The starting design is a 121-residue nanobody that sits against a bacterial HicB-like antitoxin domain-containing protein, touching it with all three CDR loops.

Target sequence: MATKSYTAIVEREGSGYVALCPELDVASQGDTVESATANLKEAVELFLECADPAEVERRLHTEVFVTRFEAANG

Starting nanobody: EVQLVESGGRLVRTGGSLRLSCAASGDTFSILAVGWFRQAPGKEREVVAEIGLRLGRIWHADFVKGRFTISRDNAKNTVYLQMNSLKPEDTAVYYCAARLPNSIDGLPDHWGQGTQVTVSS

A model of the two together, with the target as the first chain:
């Protein structure tokens, strides 16, 4: 059936990684970037499957843009 | 482990104000969001407000907009609920709850014991 793309923002935290989905404010963890991202996918799929539609709606941000820019290092 | 302790609930008159506090302790670094929920006798628990701790997003239920404000003090690991223009129908036990990143269903993982708010006519 239809799938939608979601954003994963992955940061090192301690000896592992945390992945955050900003569209739904869902997060997960893993020992590698790849496993944190895979765990996030699973958490997002469960949230969309199990959560009350009103909860999904209140969290949803349909447009999230991530970009990079350069700034002078002082 | 995360522990949450609510405080500030008491008896107030209609139209009054009250501030609830939710102090978090333990392994608080991973908390994704803190929410306030309430449950009146014979009713289902309902979400009142939530604050996301990573992106700073704030949400309030329609039935409290303009009257209640959620906020936080990062230095004290404390989240507040300012309750103004209180009505008898706001009478309930108020709970704070935390979502952590490893939540399977995206619902709160940890709950406080609750604090009673009673609004008299």
């Amino acid at each position: 059936m239809a799938t939608k793309s979601y954003t994963a923002i992955v940061e090192r935290e301690g000896s592992g990684y945390v992945a955050l989905c900003p569209e739904l404010d869902v997060a997960s963890q893993g020992d590698t970037v790849e496993s944190a991202t895979a765990n996030l996918k699973e958490a997002v799929e469960l949230f969309l499957e199990c959560a009350d539609p009103a909860e999904v709606e209140r969290r949803l941000h349909t447009e999230v843009f991530v970009t990079r820019f350069e700034a002078a290092n002082g | 482990e995360v522990q949450l302790v609510e405080s500030g609930g008491r008896l107030v008159r209609t139209g009054g104000s009250l501030r609830l506090s939710c102090a978090a302790s333990g392994d608080t670094f991973s908390i994704l969001a803190v929410g306030w929920f309430r449950q009146a006798p014979g009713k289902e628990r309902e979400v009142v407000a939530e604050i996301g701790l990573r992106l700073g997003r704030i949400w309030h239920a329609d039935f409290v907009k303009g009257r209640f404000t959620i906020s936080r003090d990062n230095a004290k690991n404390t989240v507040y609920l300012q309750m103004n223009s209180l009505k008898p129908e706001d009478t309930a036990v108020y709970y704070c709850a935390a979502r952590l990143p490893n939540s399977i269903d995206g619902l709160p993982d940890h709950w406080g014991q609750g604090t009673q708010v009673t609004v008299s006519s």

Residues are numbered sequentially along each chain, with no antibody numbering scheme. All structures and binding changes here are computational predictions, not experimental observations.

The binder's CDR1 rests L32 on a target strand at V26 and A27. CDR2 meets the target's acidic E11 and E13, its nonpolar L20 and P22, and its R58 and H61. CDR3 reaches from the target strand around D25 to helical residues L46 and R59. Each variant below is compared with the parent, meaning the best design so far.

## Variant 1: R57T

Problem: What does R57T, a shorter side chain in CDR2, do?

Solution: It is computed to be unfavorable. The arginine hydrogen-bonds to the target's P22 backbone and H61, and also leans on H61. Threonine probably cannot reach them, though the variant has no reliable pose to inspect.

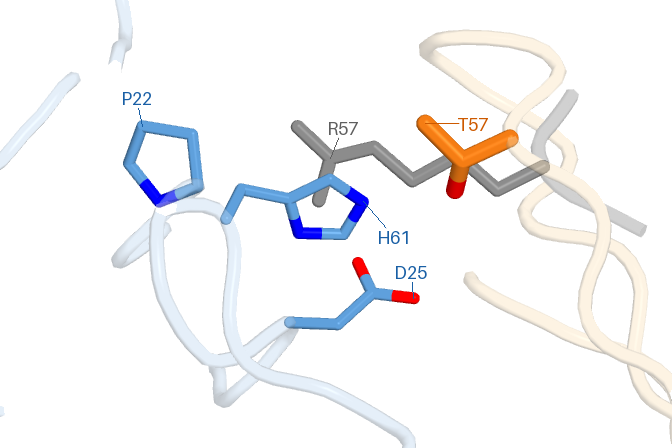
R57T beside target P22, D25 and H61, with the old side chain gray, the new one orange and target residues blue. In every panel, a dashed line is a polar contact in that particular model; some don't hold up in repeat predictions, and the text doesn't count them.

## Variant 2: R57Q

Problem: How does glutamine fare there, in R57Q?

Solution: The variant is inferior by the score, and its placement is uncertain. Glutamine can donate hydrogen bonds, but may lack the length to bridge target P22 and H61.

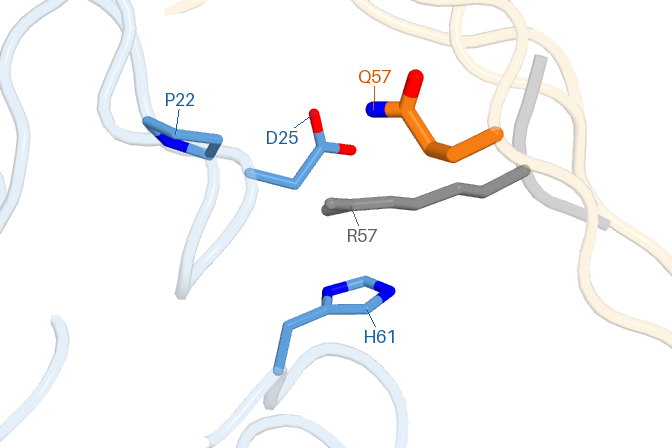
R57Q with target P22, D25 and H61.

## Variant 3: G52S

Problem: What follows when G52S adds a small polar side chain to CDR2?

Solution: The swap is predicted to stabilize the complex. Glycine only grazes target D25, whereas serine hydrogen-bonds to it, a likely source of the gain. Elsewhere, binder L55 meets target D25, binder N102 meets target Q29, and binder P101 forms a backbone hydrogen bond with target S28. Binder R54 loses its salt bridge to target E11. This variant becomes the parent.

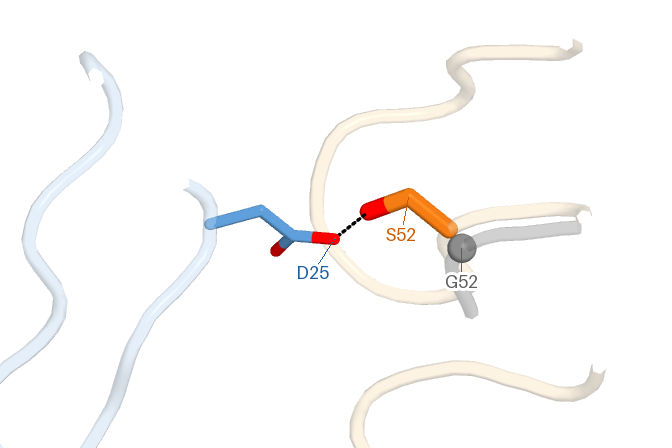
G52S next to target D25.

## Variant 4: L55P

Problem: What is the effect of L55P in CDR2?

Solution: The variant is expected to be a much weaker binder. Leucine lies against target L20, P22 and D25, while proline yields no dependable pose. It probably covers less surface and may distort the loop.

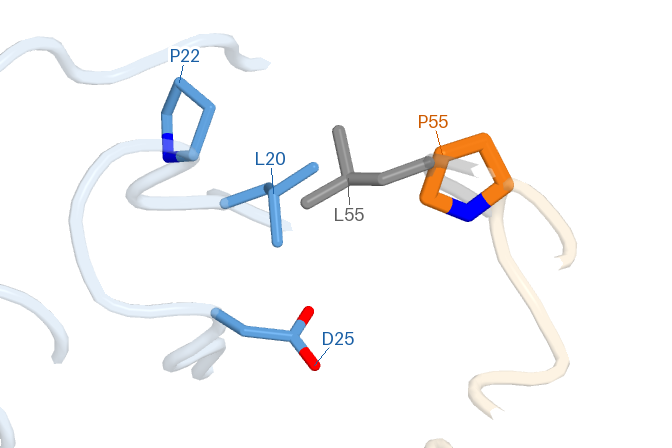
L55P with target L20, P22 and D25.

## Variant 5: E50Y

Problem: E50Y trades a CDR2 acid for an aromatic ring. What happens?

Solution: The swap is computed to be strongly unfavorable. Although close to the target's acidic D25 and E55, glutamate rests against target R58 and forms a salt bridge with it. Losing that charge pair may be why the variant cannot be placed reliably.

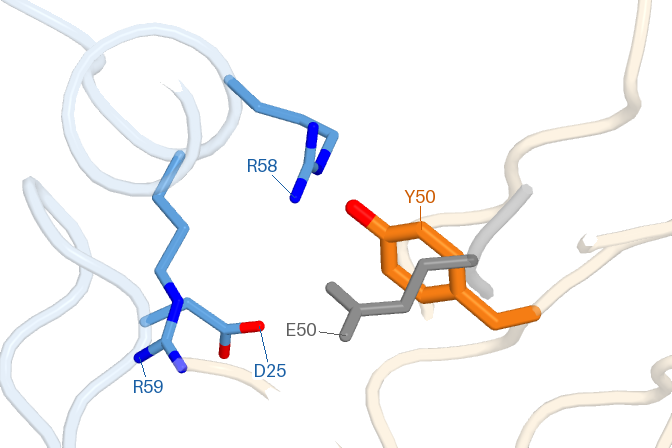
E50Y among target D25, R58 and R59.

## Variant 6: R99I

Problem: How does CDR3 respond to R99I?

Solution: The variant is far inferior by the score. Arginine holds target D25 through a salt bridge and a hydrogen bond to its backbone, and touches target R59 despite their shared charge. Isoleucine's side chain can form neither bond, and no clear binding mode emerges.

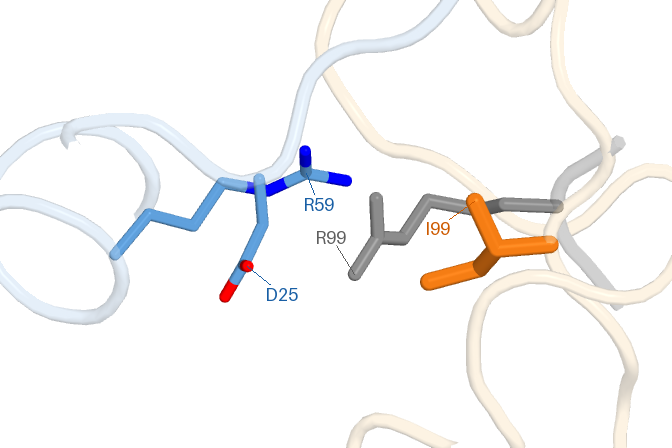
R99I with target D25 and R59.

## Variant 7: R54G

Problem: What if R54G removes a CDR2 side chain?

Solution: This is predicted to destabilize the complex severely, leaving its geometry uncertain. Glycine cannot replace arginine's salt bridge to target E13, and it may also loosen the loop.

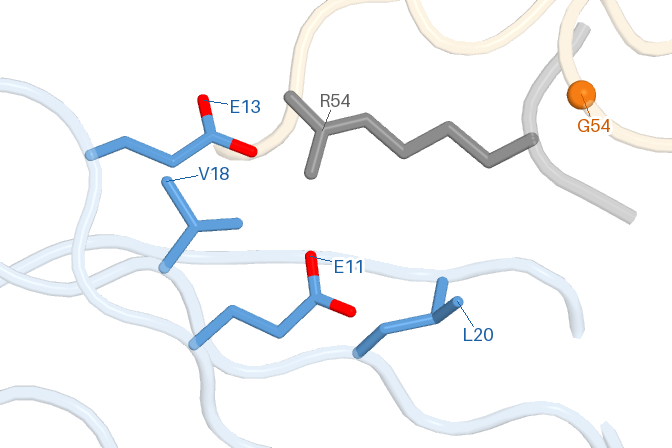
R54G laid onto the parent's pose, with target E11, E13, V18 and L20.

## Variant 8: G106P

Problem: What comes of placing a proline in CDR3 with G106P?

Solution: The variant is expected to be a weaker binder. Proline touches target F47 but gives up glycine's backbone hydrogen bond to target R59. Nearby contacts shift too: binder I104 gains target L46, while binder P101 loses its backbone bond to target S28. The new contacts apparently do not repay the losses.

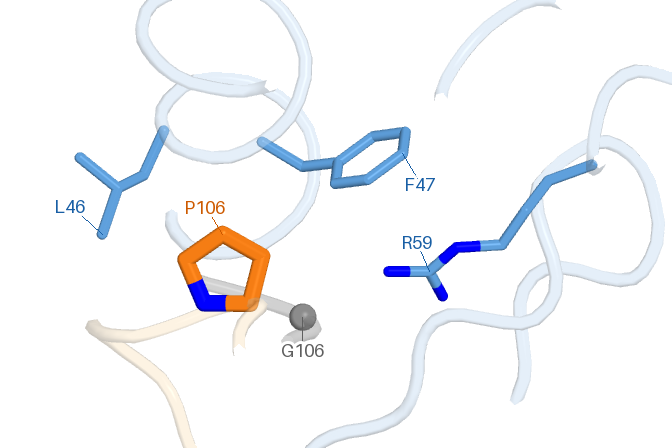
G106P near target L46, F47 and R59.

## Variant 9: G106A

Problem: What about G106A, which adds only a methyl group?

Solution: It is computed to be unfavorable. Alanine also reaches target F47, and the hydrogen bonds to target R59 and S28 again disappear. This suggests that the loop's fit depends on glycine's small size or backbone freedom.

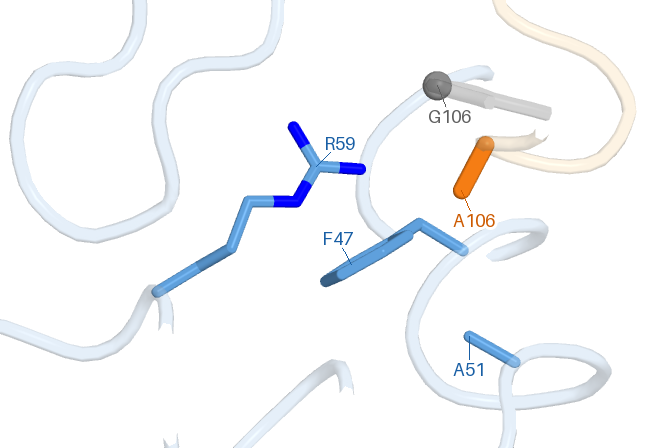
G106A near target F47, A51 and R59.

## Variant 10: D105N

Problem: What does removing a CDR3 charge with D105N change?

Solution: The variant is about level by the score, so the parent stays. Aspartate only brushes target L46 and F47. Asparagine settles against L46, while binder N102 loses touch with target Q29. The charge here seems to matter little.

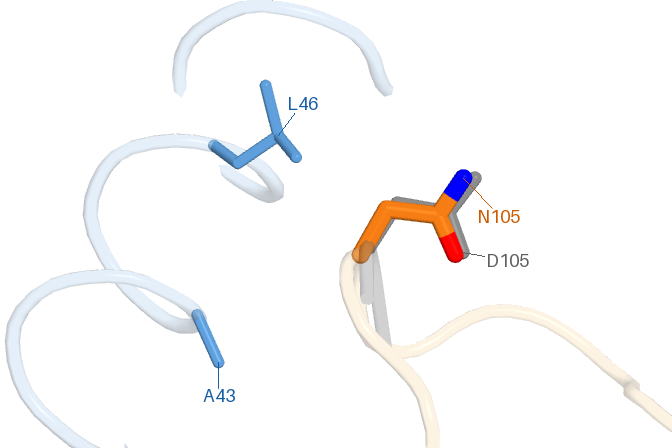
D105N beside target A43 and L46.

## Variant 11: L55V

Problem: How does the smaller nonpolar side chain of L55V fare in CDR2?

Solution: The variant is far inferior by the score. Valine keeps the contact with target P22 but loses L20 and D25. Being hydrophobic appears insufficient without leucine's reach.

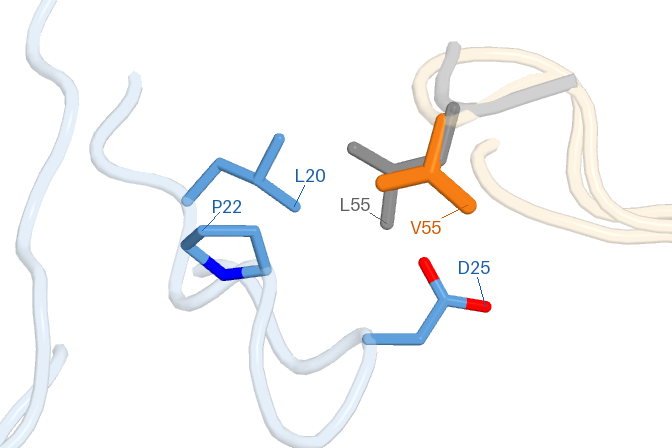
L55V with target L20, P22 and D25.

## Variant 12: R57L

Problem: What happens when R57L makes this CDR2 position nonpolar?

Solution: The variant is expected to be a much weaker binder, and has no trustworthy pose. Leucine's side chain cannot make arginine's hydrogen bonds to target P22 and H61. The milder penalties for threonine and glutamine suggest that polarity matters alongside length.

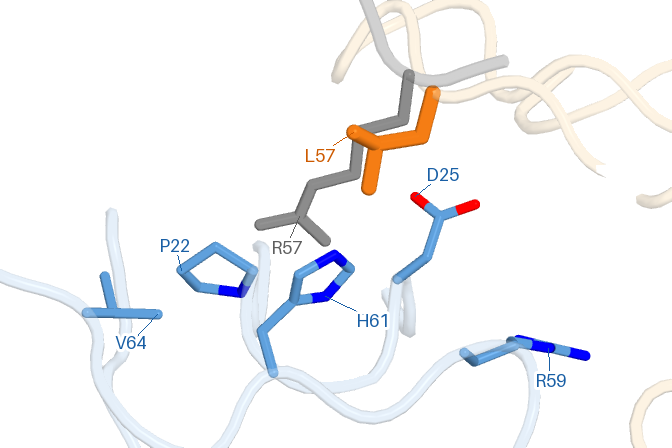
R57L with target P22, D25, R59, H61 and V64.

## Variant 13: R99E

Problem: R99E reverses a charge in CDR3. What is the result?

Solution: It is predicted to destabilize the complex greatly. Glutamate might suit target R59, but it would face target D25, the arginine's salt bridge partner, with a like charge. The pose is unresolved, but together with R99I this points to D25 as the more important neighbor.

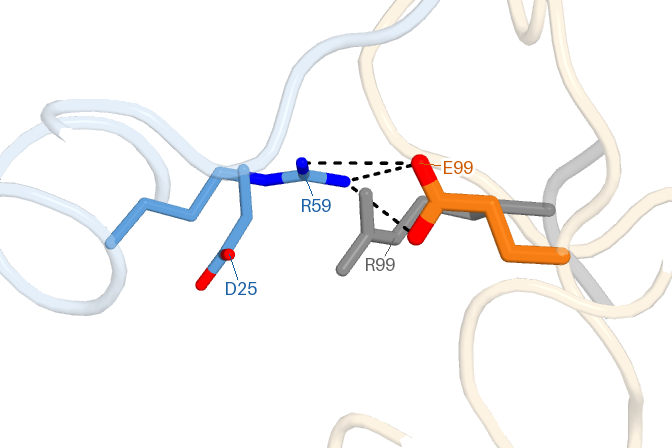
R99E with target D25 and R59.

## Variant 14: L55M

Problem: How does a long, flexible side chain do in CDR2, with L55M?

Solution: The swap is computed to be unfavorable. Methionine retains target L20 and P22, which may explain why it costs less than valine, but it loses D25. Binder R54 regains target E11, and CDR3 exchanges its backbone bond to target S28 for one to A27.

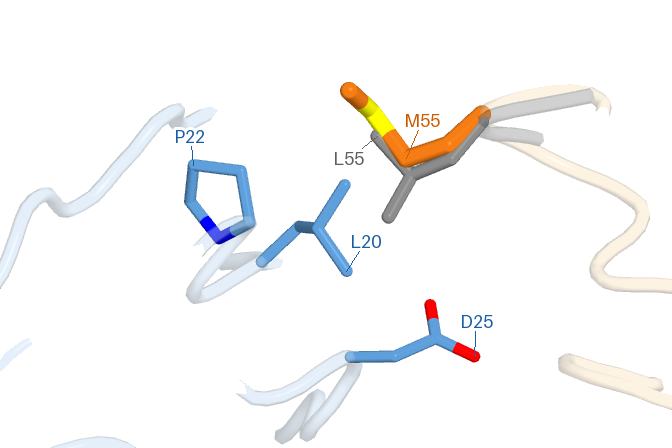
L55M against target L20, P22 and D25.

## Variant 15: L32E

Problem: What does L32E, an acid in CDR1, do?

Solution: The variant is far inferior by the score. Leucine lies along target D25, V26 and A27, whereas the glutamate variant finds no convincing placement. A negative charge probably suits neither the nonpolar surface nor the acid beside it.

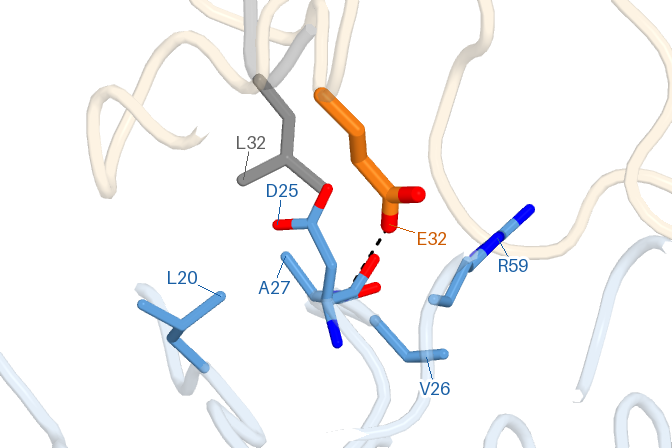
L32E with target L20, D25, V26, A27 and R59.

## Variant 16: P101L

Problem: What follows from replacing a CDR3 proline in P101L?

Solution: The variant is expected to be a much stronger binder. Proline sits against target V18, A27 and S28. Leucine spans V18 and Q29 and keeps the backbone hydrogen bond to S28, although binder N102 lets go of target Q29. The larger side chain may cover these strands better, or removing proline may relax the loop. This becomes the parent, carrying G52S + P101L.

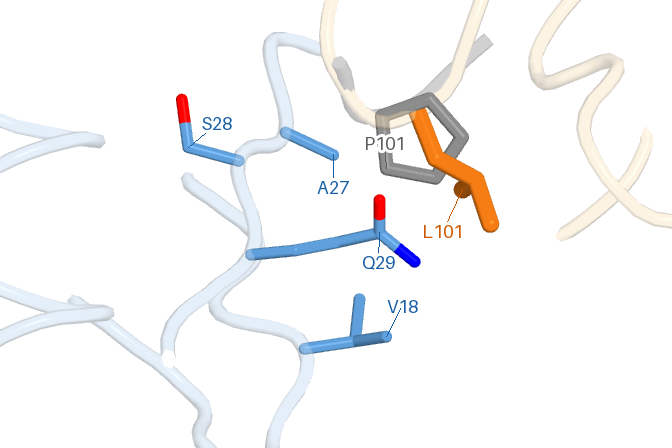
P101L with target V18, A27, S28 and Q29.

## Variant 17: P108Y

Problem: What about P108Y, further along CDR3?

Solution: It is computed to be favorable. Proline has no lasting target contact, and tyrosine only skims target E55 and R58. Binder E50 is no longer close to target E55, which may ease repulsion, but the contacts do not fully explain the gain. The swap joins the parent.

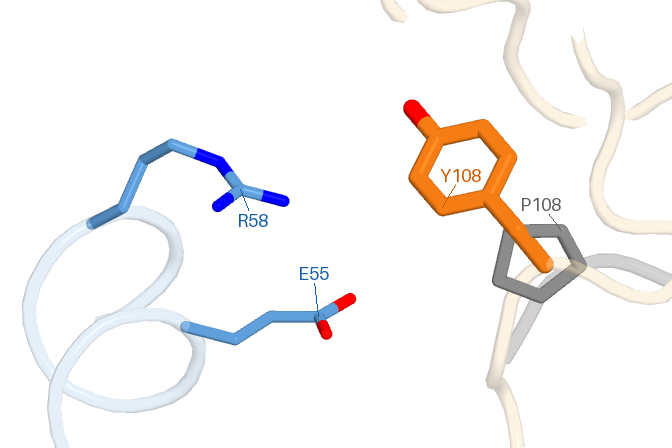
P108Y near target E55 and R58.

## Variant 18: G106P

Problem: How does G106P behave now that CDR3 carries P101L + P108Y?

Solution: It is predicted to destabilize the complex sharply. Proline contacts target V26, L46 and F47, yet the hydrogen bonds to target R59 and S28 are lost once more. Binder D105 also leaves target L46, and binder E50 is again near target E55. Added packing seems a poor substitute for the loop's backbone bonds.

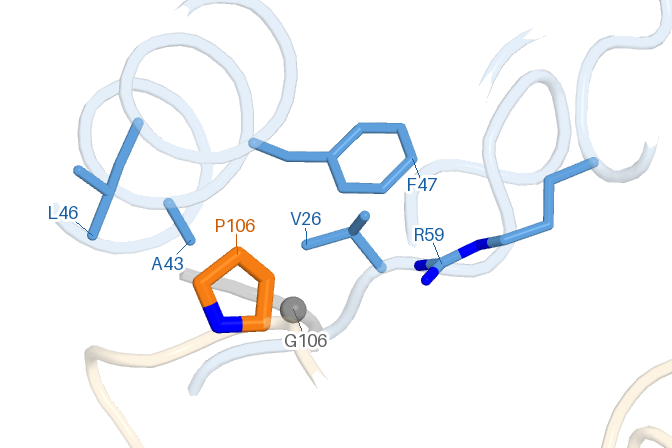
G106P among target V26, A43, L46, F47 and R59.

## Variant 19: E50R

Problem: What does the CDR2 charge reversal E50R bring?

Solution: It is computed to be highly unfavorable. The salt bridge with target R58 gives way to a hydrogen bond to that residue's backbone. Binder L32 also loses target D25, and binder L101 loses its bond to target S28. As with tyrosine, the missing negative charge is the likely cause.

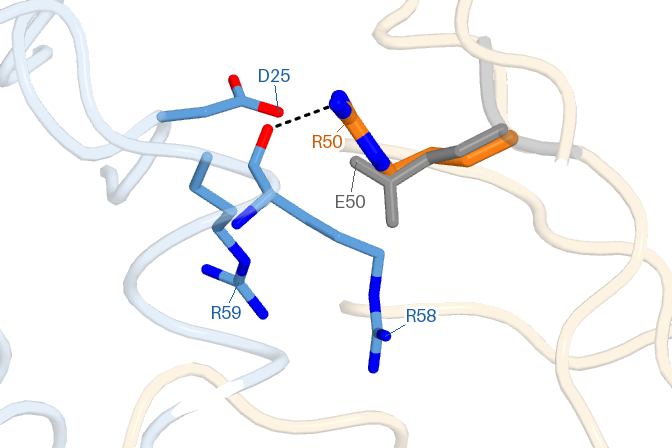
E50R with target D25, R58 and R59.

## The final design

The best design of the series is variant 17, with G52S + P101L + P108Y. It is far superior to the start by the score, and its interface is predicted with confidence.

Final nanobody: EVQLVESGGRLVRTGGSLRLSCAASGDTFSILAVGWFRQAPGKEREVVAEISLRLGRIWHADFVKGRFTISRDNAKNTVYLQMNSLKPEDTAVYYCAARLLNSIDGLYDHWGQGTQVTVSS

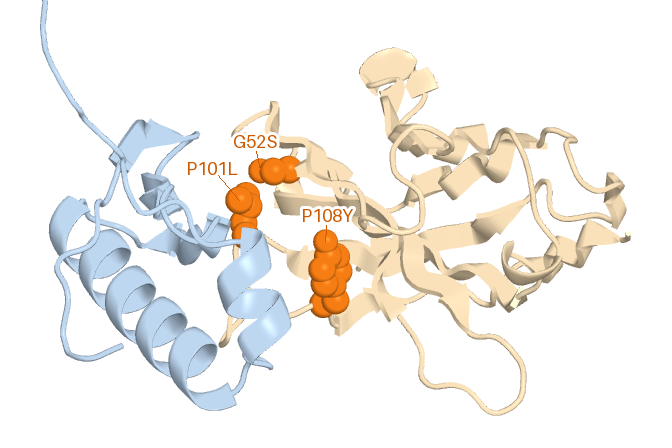
The whole final complex, with the target pale blue, the binder pale orange and side chains that differ from the start as orange spheres.

## What this target wants

The predictions favor a binder that surrounds target D25, with a small hydrogen bond donor at binder position 52, arginine at 99, and leucines at 32 and 55. Leucine at 55 also covers target L20 and P22, and outranks every replacement tried.

Around that center, they favor matched polar partners: binder E50 for target R58, binder R54 for target E13, and binder R57 for target H61 and the P22 backbone. In CDR3, they prefer leucine at 101 against target V18 and Q29, glycine at 106 for its backbone bond to target R59, and tyrosine over proline at 108. Binder position 105 accepts aspartate or asparagine.

The predictions disfavor removing or reversing the paired charges, putting an acid at binder position 32, shortening the side chains at 55 or 57, and adding bulk at 106, where extra packing comes at the cost of backbone hydrogen bonds.